User: The target is the bacterial ribosomal silencing factor RsfS.

Target sequence: MSLTPLEIAKACREYALDKKAVDPVILDLREVSSLADYFVICSGLSDPQIKAIANGVSMGFKEDHGLHARVDGSAVSQWMILDYGDVLMHIFHESKRGVYSLETLWGDAKVVE

Starting minibinder: MARKRRFRLSEGNGYLRLEYEDDDFSVIGRLLPEEEDGEEYYRVIFETRRRPGPVKRSEKRFNTAQEAENYLITHFFEYIAELQR

The predicted pose of the binder on its target:
């Protein structure tokens, strides 16, 4: 049985937390944009941690569910995107998270607890 | 799950590019570090197209990378929202 978009978003958060991601949030975009059903947004404190978070999420989905993302950005760019189709996971360096402020841009989106 | 759109982020050496494309429209935003008369600045260029219409282009100049990055990301998603209507 395949994962729902909500289940994918929640798994993104859990895999990221296993790698000590900072303040992961899930935004429900279904009523505000056709770009994705959910954004998952988190921070890493260093380039190696951003890479570890991205790798942990990728390997977790691959091993547990056979699910693969398209990956854009890099730890060096301080913004990585894991694209699971209906779910876009964003991993920022903490110094960039407030500057890019996707949470503010999507302030009308509901937060998934 | 097959969402029928392409979303891309790429970067290097201070450059940043965001791209969205689906069957109906595209948005490309680029941040370019540049120099004129010994002064460093940052140019943000948007190219948008609602199919089958022509590409529309705009640009804006910023004195700092942070301002340019904020403008690029904010307006990239705003263009997508506008073109989806």
């Amino acid at each position: 049985m395949s994962l729902t978009p909500l289940e994918i978003a929640k798994a993104c958060r859990e895999y990221a937390l296993d790698k000590k991601a900072v303040d992961p949030v899930i935004l429900d975009l279904r009523e505000v944009s056709s770009l994705a059903d959910y954004f998952v947004i988190c921070s890493g404190l260093s380039d190696p941690q951003i890479k570890a978070i991205a790798n942990g999420v990728s390997m977790g989905f691959k091993e547990d569910h056979g699910l693969h993302a398209r990956v854009d950005g890099s730890a060096v760019s301080q913004w990585m995107i894991l694209d699971y189709g209906d779910v876009l996971m964003h991993i920022f360096h903490e110094s960039k998270r407030g500057v890019y402020s996707l949470e503010t841009l999507w302030g009308d989106a509901k937060v998934v607890e | 799950m097959a969402r029928k759109r392409r979303f891309r982020l790429s970067e290097g050496n201070g450059y940043l590019r965001l791209e969205y494309e689906d069957d109906d429209f595209s948005v490309i935003g680029r941040l370019l570090p540049e120099e004129e008369d010994g002064e460093e600045y940052y140019r943000v260029i948007f190219e948008t197209r609602r199919r089958p219409g022509p590409v529309k282009r705009s640009e804006k100049r910023f004195n700092t990378a942070q301002e340019a990055e904020n403008y690029l990301i904010t307006h990239f998603f705003e263009y997508i929202a506008e073109l989806q209507r």

Advisor: All structures here are computed, and every statement about binding is a prediction from a modeled interface rather than a measurement.

User: What does R8T do in the binder's first strand?

Advisor: Predicted affinity is about the same, so the starting design remains the parent. R8 lies against target R70, like charge beside like charge, while T8 has no lasting contact. The binder shifts, and its L9 loses a backbone hydrogen bond to target D72. Relief from repulsion may offset the lost contacts.

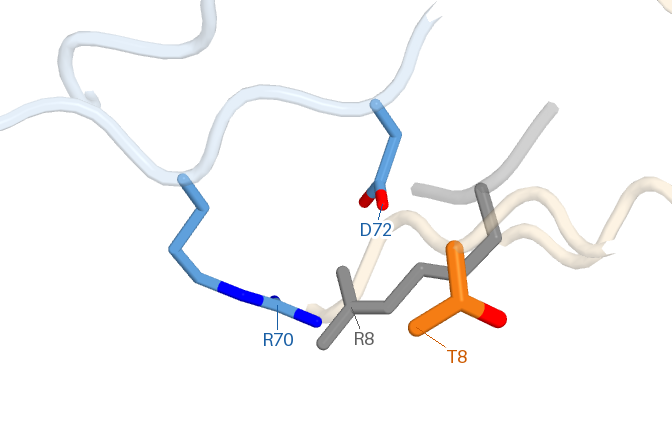
R8T near target R70 and D72, with the old side chain gray, the new one orange and target residues blue. Dashes in these pictures mark polar contacts in a single prediction; some don't hold up in repeat predictions, and the text doesn't count them.

User: What about T74I, in the helix?

Advisor: The score is essentially level, and the parent stays. T74 grazes target L105, whereas I74 rests against target Y100. The binder shifts and gains contacts along its helix but loses some along the first strand, apparently an even trade.

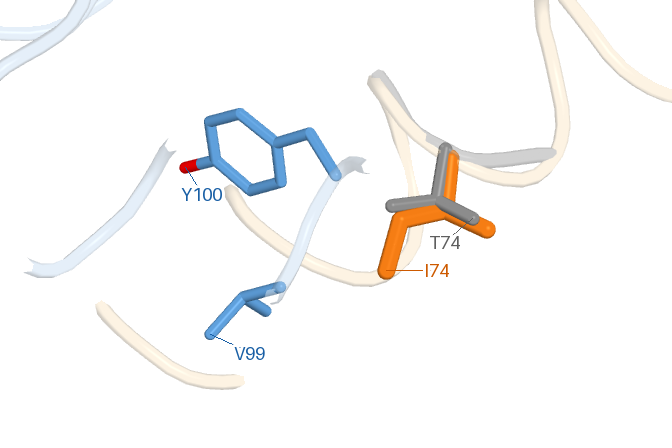
T74I with target V99 and Y100, the old binder laid onto the new pose.

User: And E11K together with E69M?

Advisor: This variant is predicted to bind more weakly and is set aside. In the parent, E11 hydrogen-bonds to target S74 and touches S77, while E69 forms a salt bridge with target K96 and lies against Y100. The variant has no reliable modeled placement, and the pair alone cannot show which replacement is responsible.

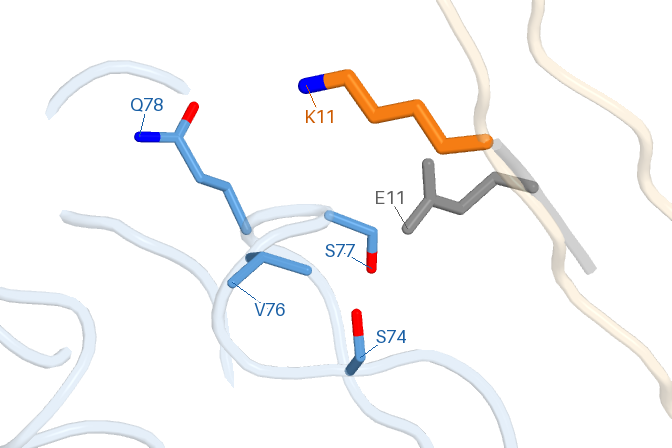
E11K with target S74, V76, S77 and Q78.

User: How do F7L, E11Y and A81D fare together?

Advisor: Predicted affinity is higher, and this becomes the parent. In the first strand, F7 sits against target I81 and L88, which the smaller L7 only brushes. Y11 keeps the contact with target S77 but loses the hydrogen bond to S74. In the helix, D81 grazes target S33, where alanine had no regular partner. Binder L9 gains contacts with target D72 and G73, so the strand may settle better, but no single replacement can take the credit.

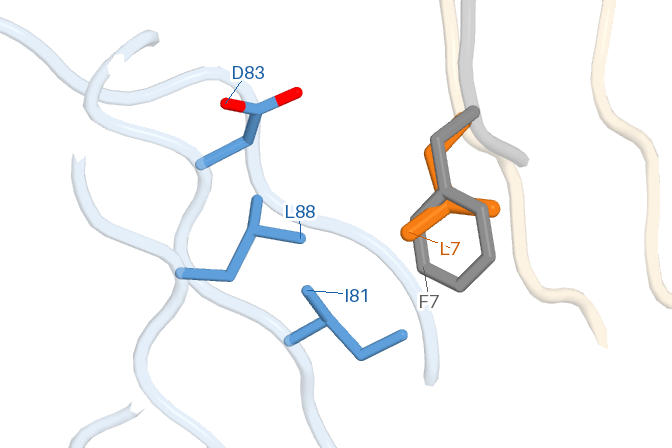
F7L with target I81, D83 and L88.

User: What happens with Q66I, in the helix?

Advisor: Predicted affinity hardly moves, so Q66 stays. Glutamine and isoleucine both lie against target V99, and making this contact more hydrophobic brings no evident benefit.

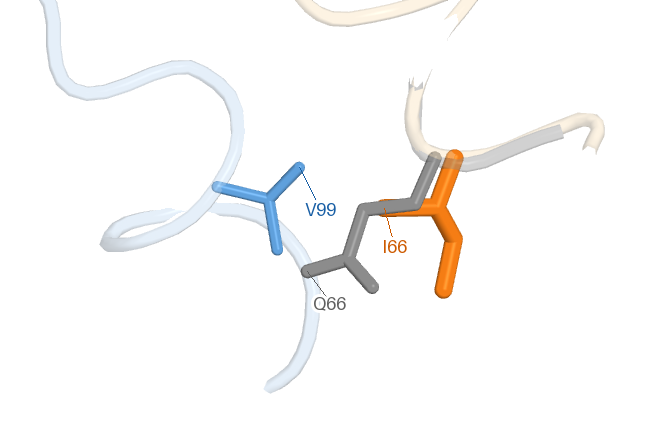
Q66I beside target V99.

User: What about L7H with Y20L?

Advisor: The pair is expected to hurt and is not kept. H7 makes hydrogen bonds to target D72 and D83 that leucine cannot, but binder L9 loses contact with target D72 and I81. In the second strand, Y20 rests on target L35, which the shorter L20 scarcely reaches. The new polar bonds may not repay the lost packing, though the two replacements are not separated.

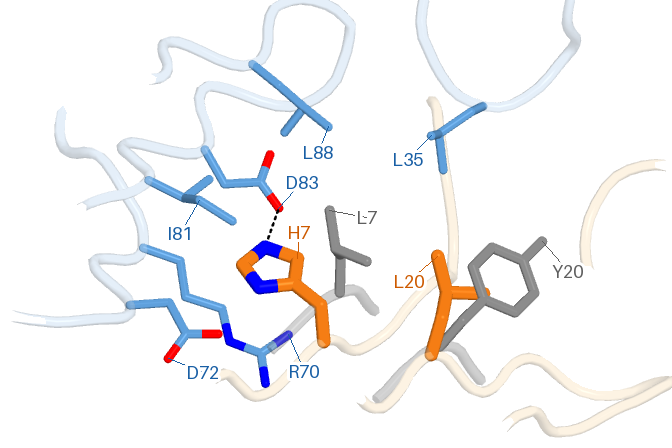
L7H and Y20L with target L35, R70, D72, I81, D83 and L88.

User: And I73W, in the helix?

Advisor: Predicted affinity is far lower, and the parent stands. I73 fits against the rings of target W79 and Y100, while the tryptophan variant cannot be placed with confidence. This space probably suits a compact hydrophobic side chain and has no room for a double ring.

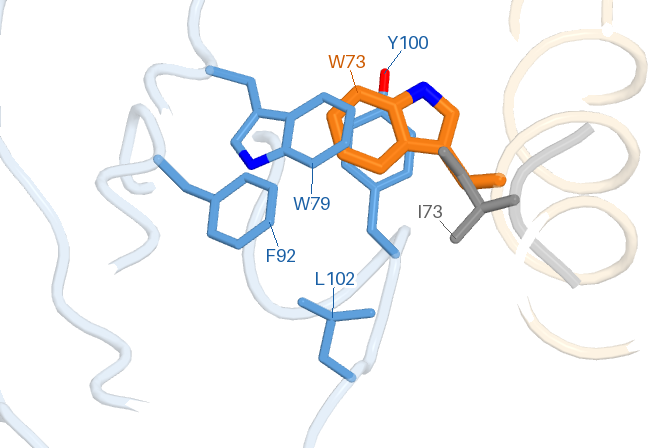
I73W with target W79, F92, Y100 and L102.

User: What does R6F do in the first strand?

Advisor: It is about equal by the score and is not carried forward. R6 has no consistent target contact in this parent. F6 leans on target R70, and binder Q84 gains contact with target S34, but these additions seem to count for little.

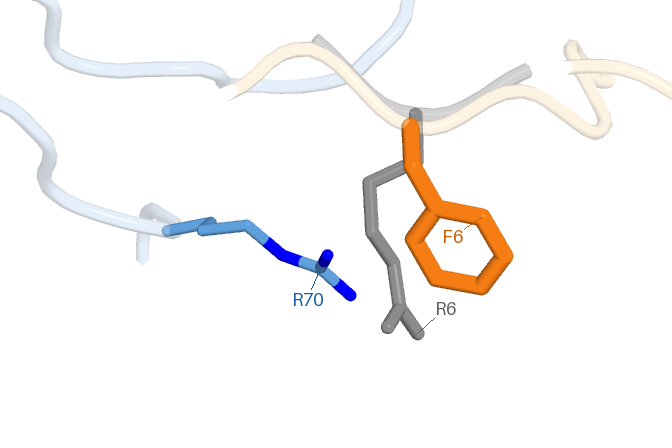
R6F beside target R70.

User: How about R5I, in the loop before that strand?

Advisor: Predicted affinity decreases, so R5 stays. The arginine forms a salt bridge with target D83 and hydrogen-bonds to the backbone of target L35 and G85. Isoleucine can do neither and only skims target R70 and D83. Losing that polar anchor is the likely cost.

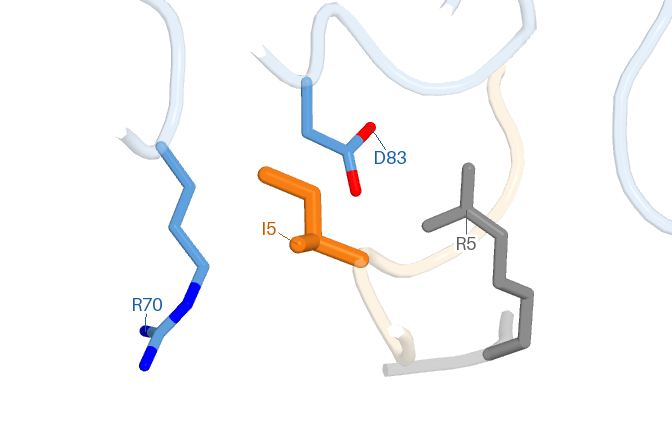
R5I with target R70 and D83, the old binder laid onto the new pose.

User: What does E69V do on its own?

Advisor: It is inferior by the score and is dropped. V69 still touches target Y100 but cannot make the glutamate's salt bridge to target K96. Binder N70 also loses its hydrogen bond to the backbone of target V99. Nonpolar contact alone appears insufficient at this helix position.

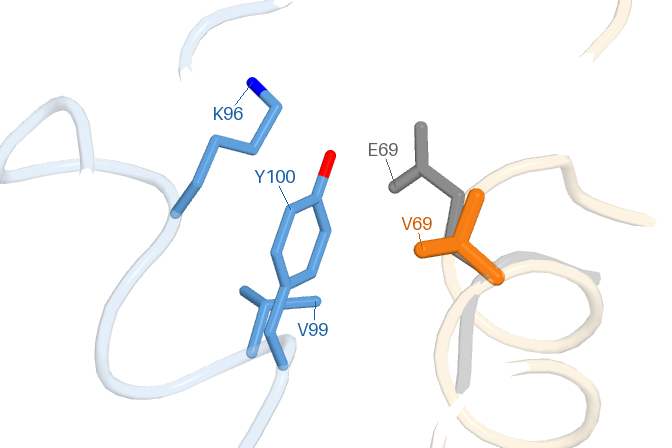
E69V with target K96, V99 and Y100.

User: And Y11K, in the first strand?

Advisor: The variant is predicted to bind more tightly and becomes the parent. Y11 simply rests against target S77. The long, flexible lysine keeps that contact, hydrogen-bonds to the S77 backbone and reaches target Y100, while binder E69 gains a hydrogen bond to Y100. This suggests that E69M was the liability in the earlier pair containing K11, although the parent was different then.

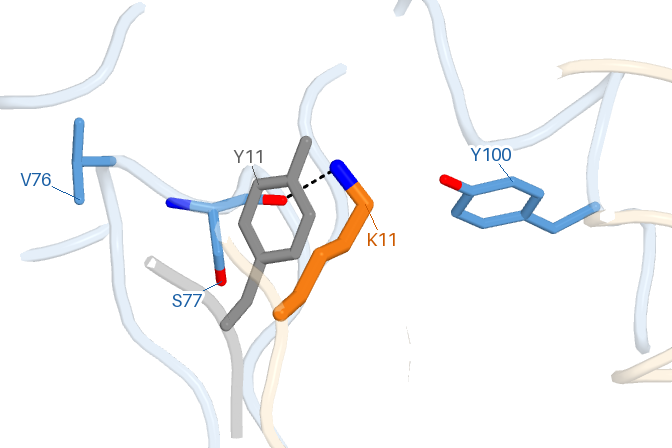
Y11K with target V76, S77 and Y100.

User: What about R6D?

Advisor: Predicted affinity falls sharply, and R6 is retained. In this parent, R6 lies against target R70, so an opposite charge might look attractive, yet the variant has no dependable pose. Since phenylalanine was tolerated, losing the arginine is probably not the cause. Aspartate is poorly suited to strands and may unsettle this one, but the contacts do not explain the result.

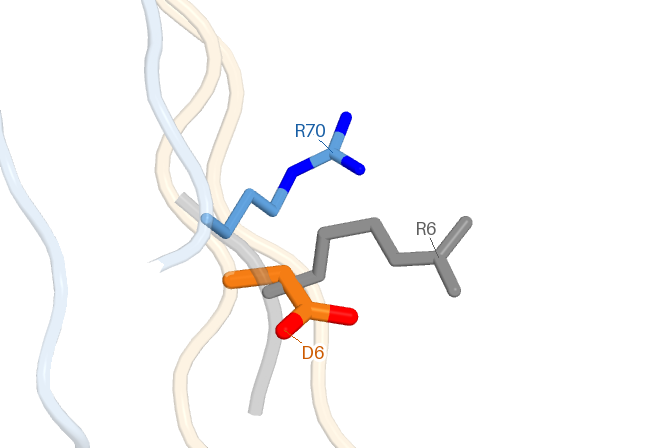
R6D near target R70, the variant laid onto the earlier design's pose.

User: How does E69K fare?

Advisor: It is expected to hurt greatly and is discarded. E69 touches and hydrogen-bonds to target Y100 in the parent, whereas the variant's placement is uncertain. Lysine would put a positive charge near target K96. Together with the valine result, this points to a preference for an acidic residue.

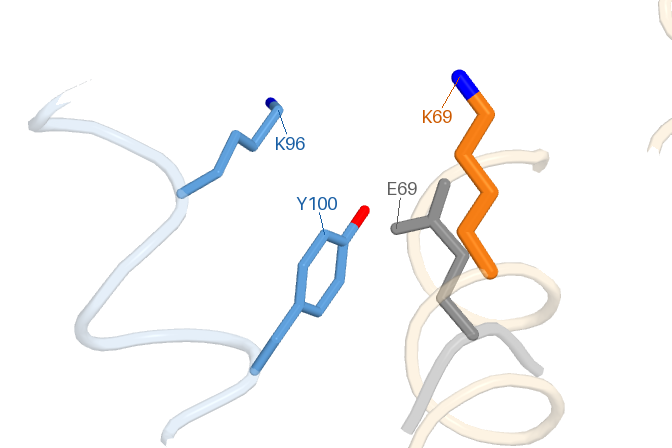
E69K with target K96 and Y100.

User: And L7N, in the first strand?

Advisor: This variant is predicted to bind much more weakly, so L7 stays. Leucine contacts target L88 in the parent, and with asparagine no convincing complex emerges. A small polar side chain probably covers that hydrophobic spot poorly, consistent with the pair that included H7.

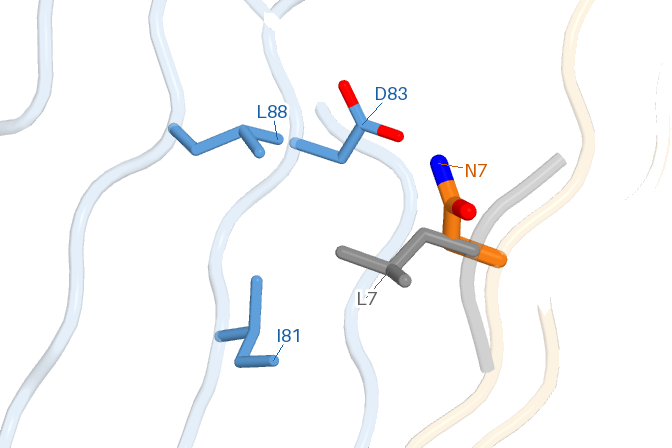
L7N with target I81, D83 and L88, the variant laid onto the earlier design's pose.

User: What happens with R3M, in the opening loop?

Advisor: Predicted affinity drops steeply, and the parent is unchanged. R3 forms salt bridges with target D37 and D86, hydrogen-bonds to the backbone of target S34 and L35, and lies along L35 and A36. Methionine is long but uncharged, and it holds none of these contacts. Binder K11 also loses its bond to target S77 and its contact with Y100, suggesting that R3 helps seat the whole binder.

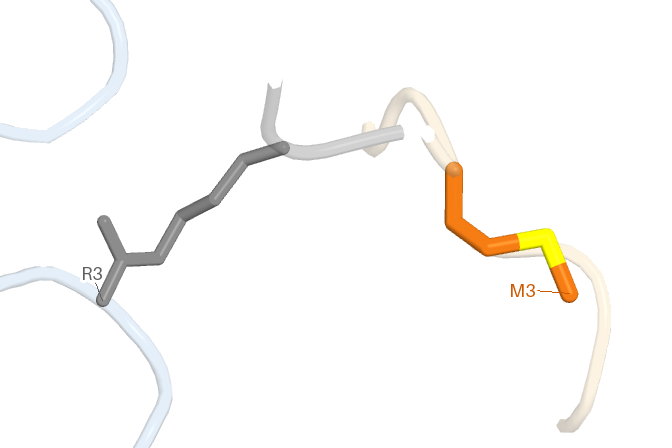
R3M, the old binder laid onto the new pose, with no target residue close enough to draw.

User: What about P33R with A65E?

Advisor: Predicted affinity increases, and both pass into the new parent. Position 33 is in the binder's third strand and position 65 in its helix, and neither makes a stable target contact before or after. An effect on the binder's own fold or charge is possible, but the contacts explain neither the gain nor which replacement matters.

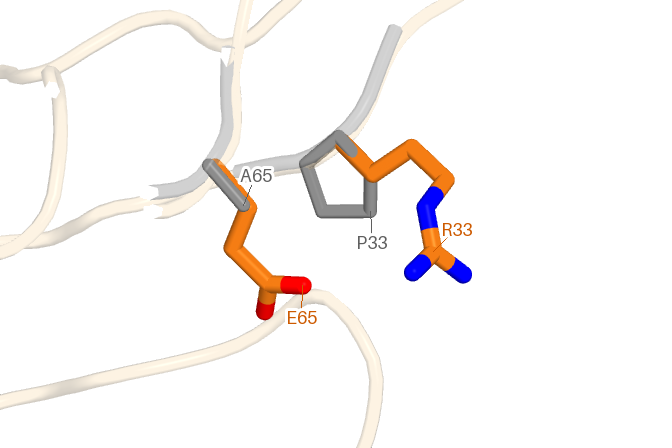
P33R and A65E, with no target residue close enough to draw.

User: And D81R, in the helix?

Advisor: It is superior by the score and becomes the parent. D81 only brushes target V32 and S33. Arginine reaches target D108 for a salt bridge, lies against W106 and hydrogen-bonds to the backbone of L105. Binder Q84 also gains a hydrogen bond to target S33. Length and positive charge both seem to suit this mix of aromatic and acidic partners.

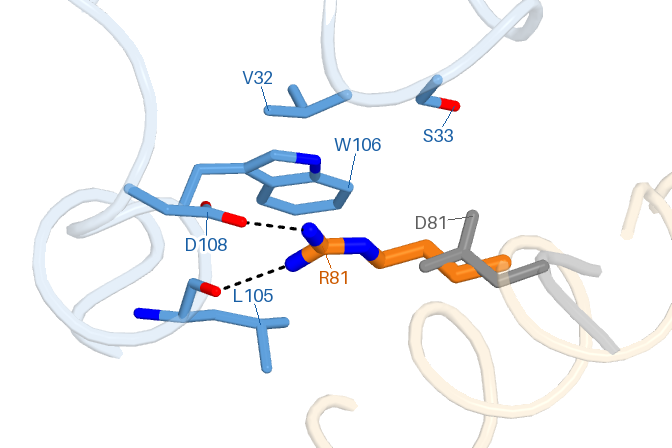
D81R with target V32, S33, L105, W106 and D108.

User: How does R81H do together with Q84V?

Advisor: Predicted affinity is lower, so neither is kept. H81 still touches target W106 and bonds to the backbone of V32, but loses the links to D108 and L105. Further along the helix, V84 stays against target S34 with a backbone hydrogen bond, but lacks glutamine's side-chain bonds to S33 and S34. Either loss could account for the decline.

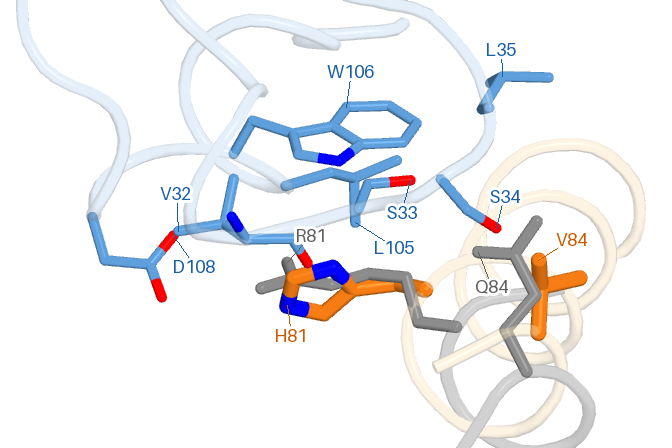
R81H and Q84V with target V32, S33, S34, L35, L105, W106 and D108.

User: Which design is best overall?

Advisor: It is the parent formed by D81R, which has a confidently modeled interface and far higher predicted affinity than the start. Its net replacements are F7L, E11K, P33R, A65E and A81R.

Final sequence: MARKRRLRLSKGNGYLRLEYEDDDFSVIGRLLREEEDGEEYYRVIFETRRRPGPVKRSEKRFNTEQEAENYLITHFFEYIRELQR

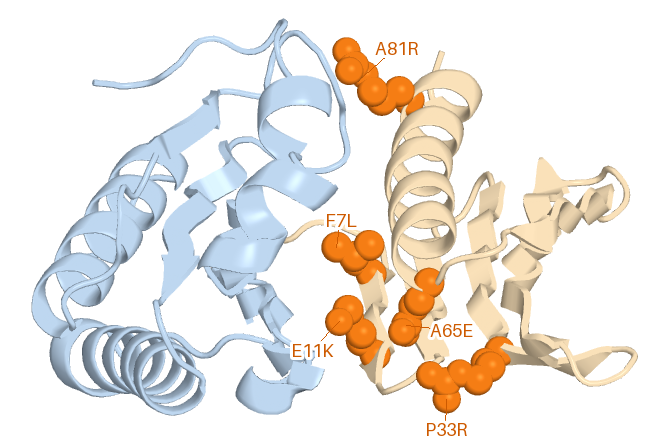
The final complex, with the target pale blue, the binder pale orange and side chains that differ from the start as orange spheres.

User: What does this target want from a binder?

Advisor: The predictions favor a hydrophobic center surrounded by well-matched charges. Binder L7 covers target L88, and the compact I73 fits against target W79 and Y100. Binder L9, L18, Y20 and F77 extend this center across target W79, I81, L35, L102, L105 and W106, though none was varied alone.

Around it, the predictions favor arginines at binder positions 3, 5 and 81, which pair with target D37 and D86, D83, and D108, respectively, and also bond to target backbone. They favor lysine at 11, reaching target S77 and Y100, and glutamate at 69, facing target K96 and Y100. Glutamine at 84 bonds to target S33 and S34, though its separate contribution is unknown.

Binder positions 8, 66 and 74 each tolerate the replacement tried. The changes to avoid are swapping R3 or R5 for nonpolar residues, removing or reversing the charge at 69, crowding 73 with a large ring, and placing a small polar side chain at 7 or aspartate at 6.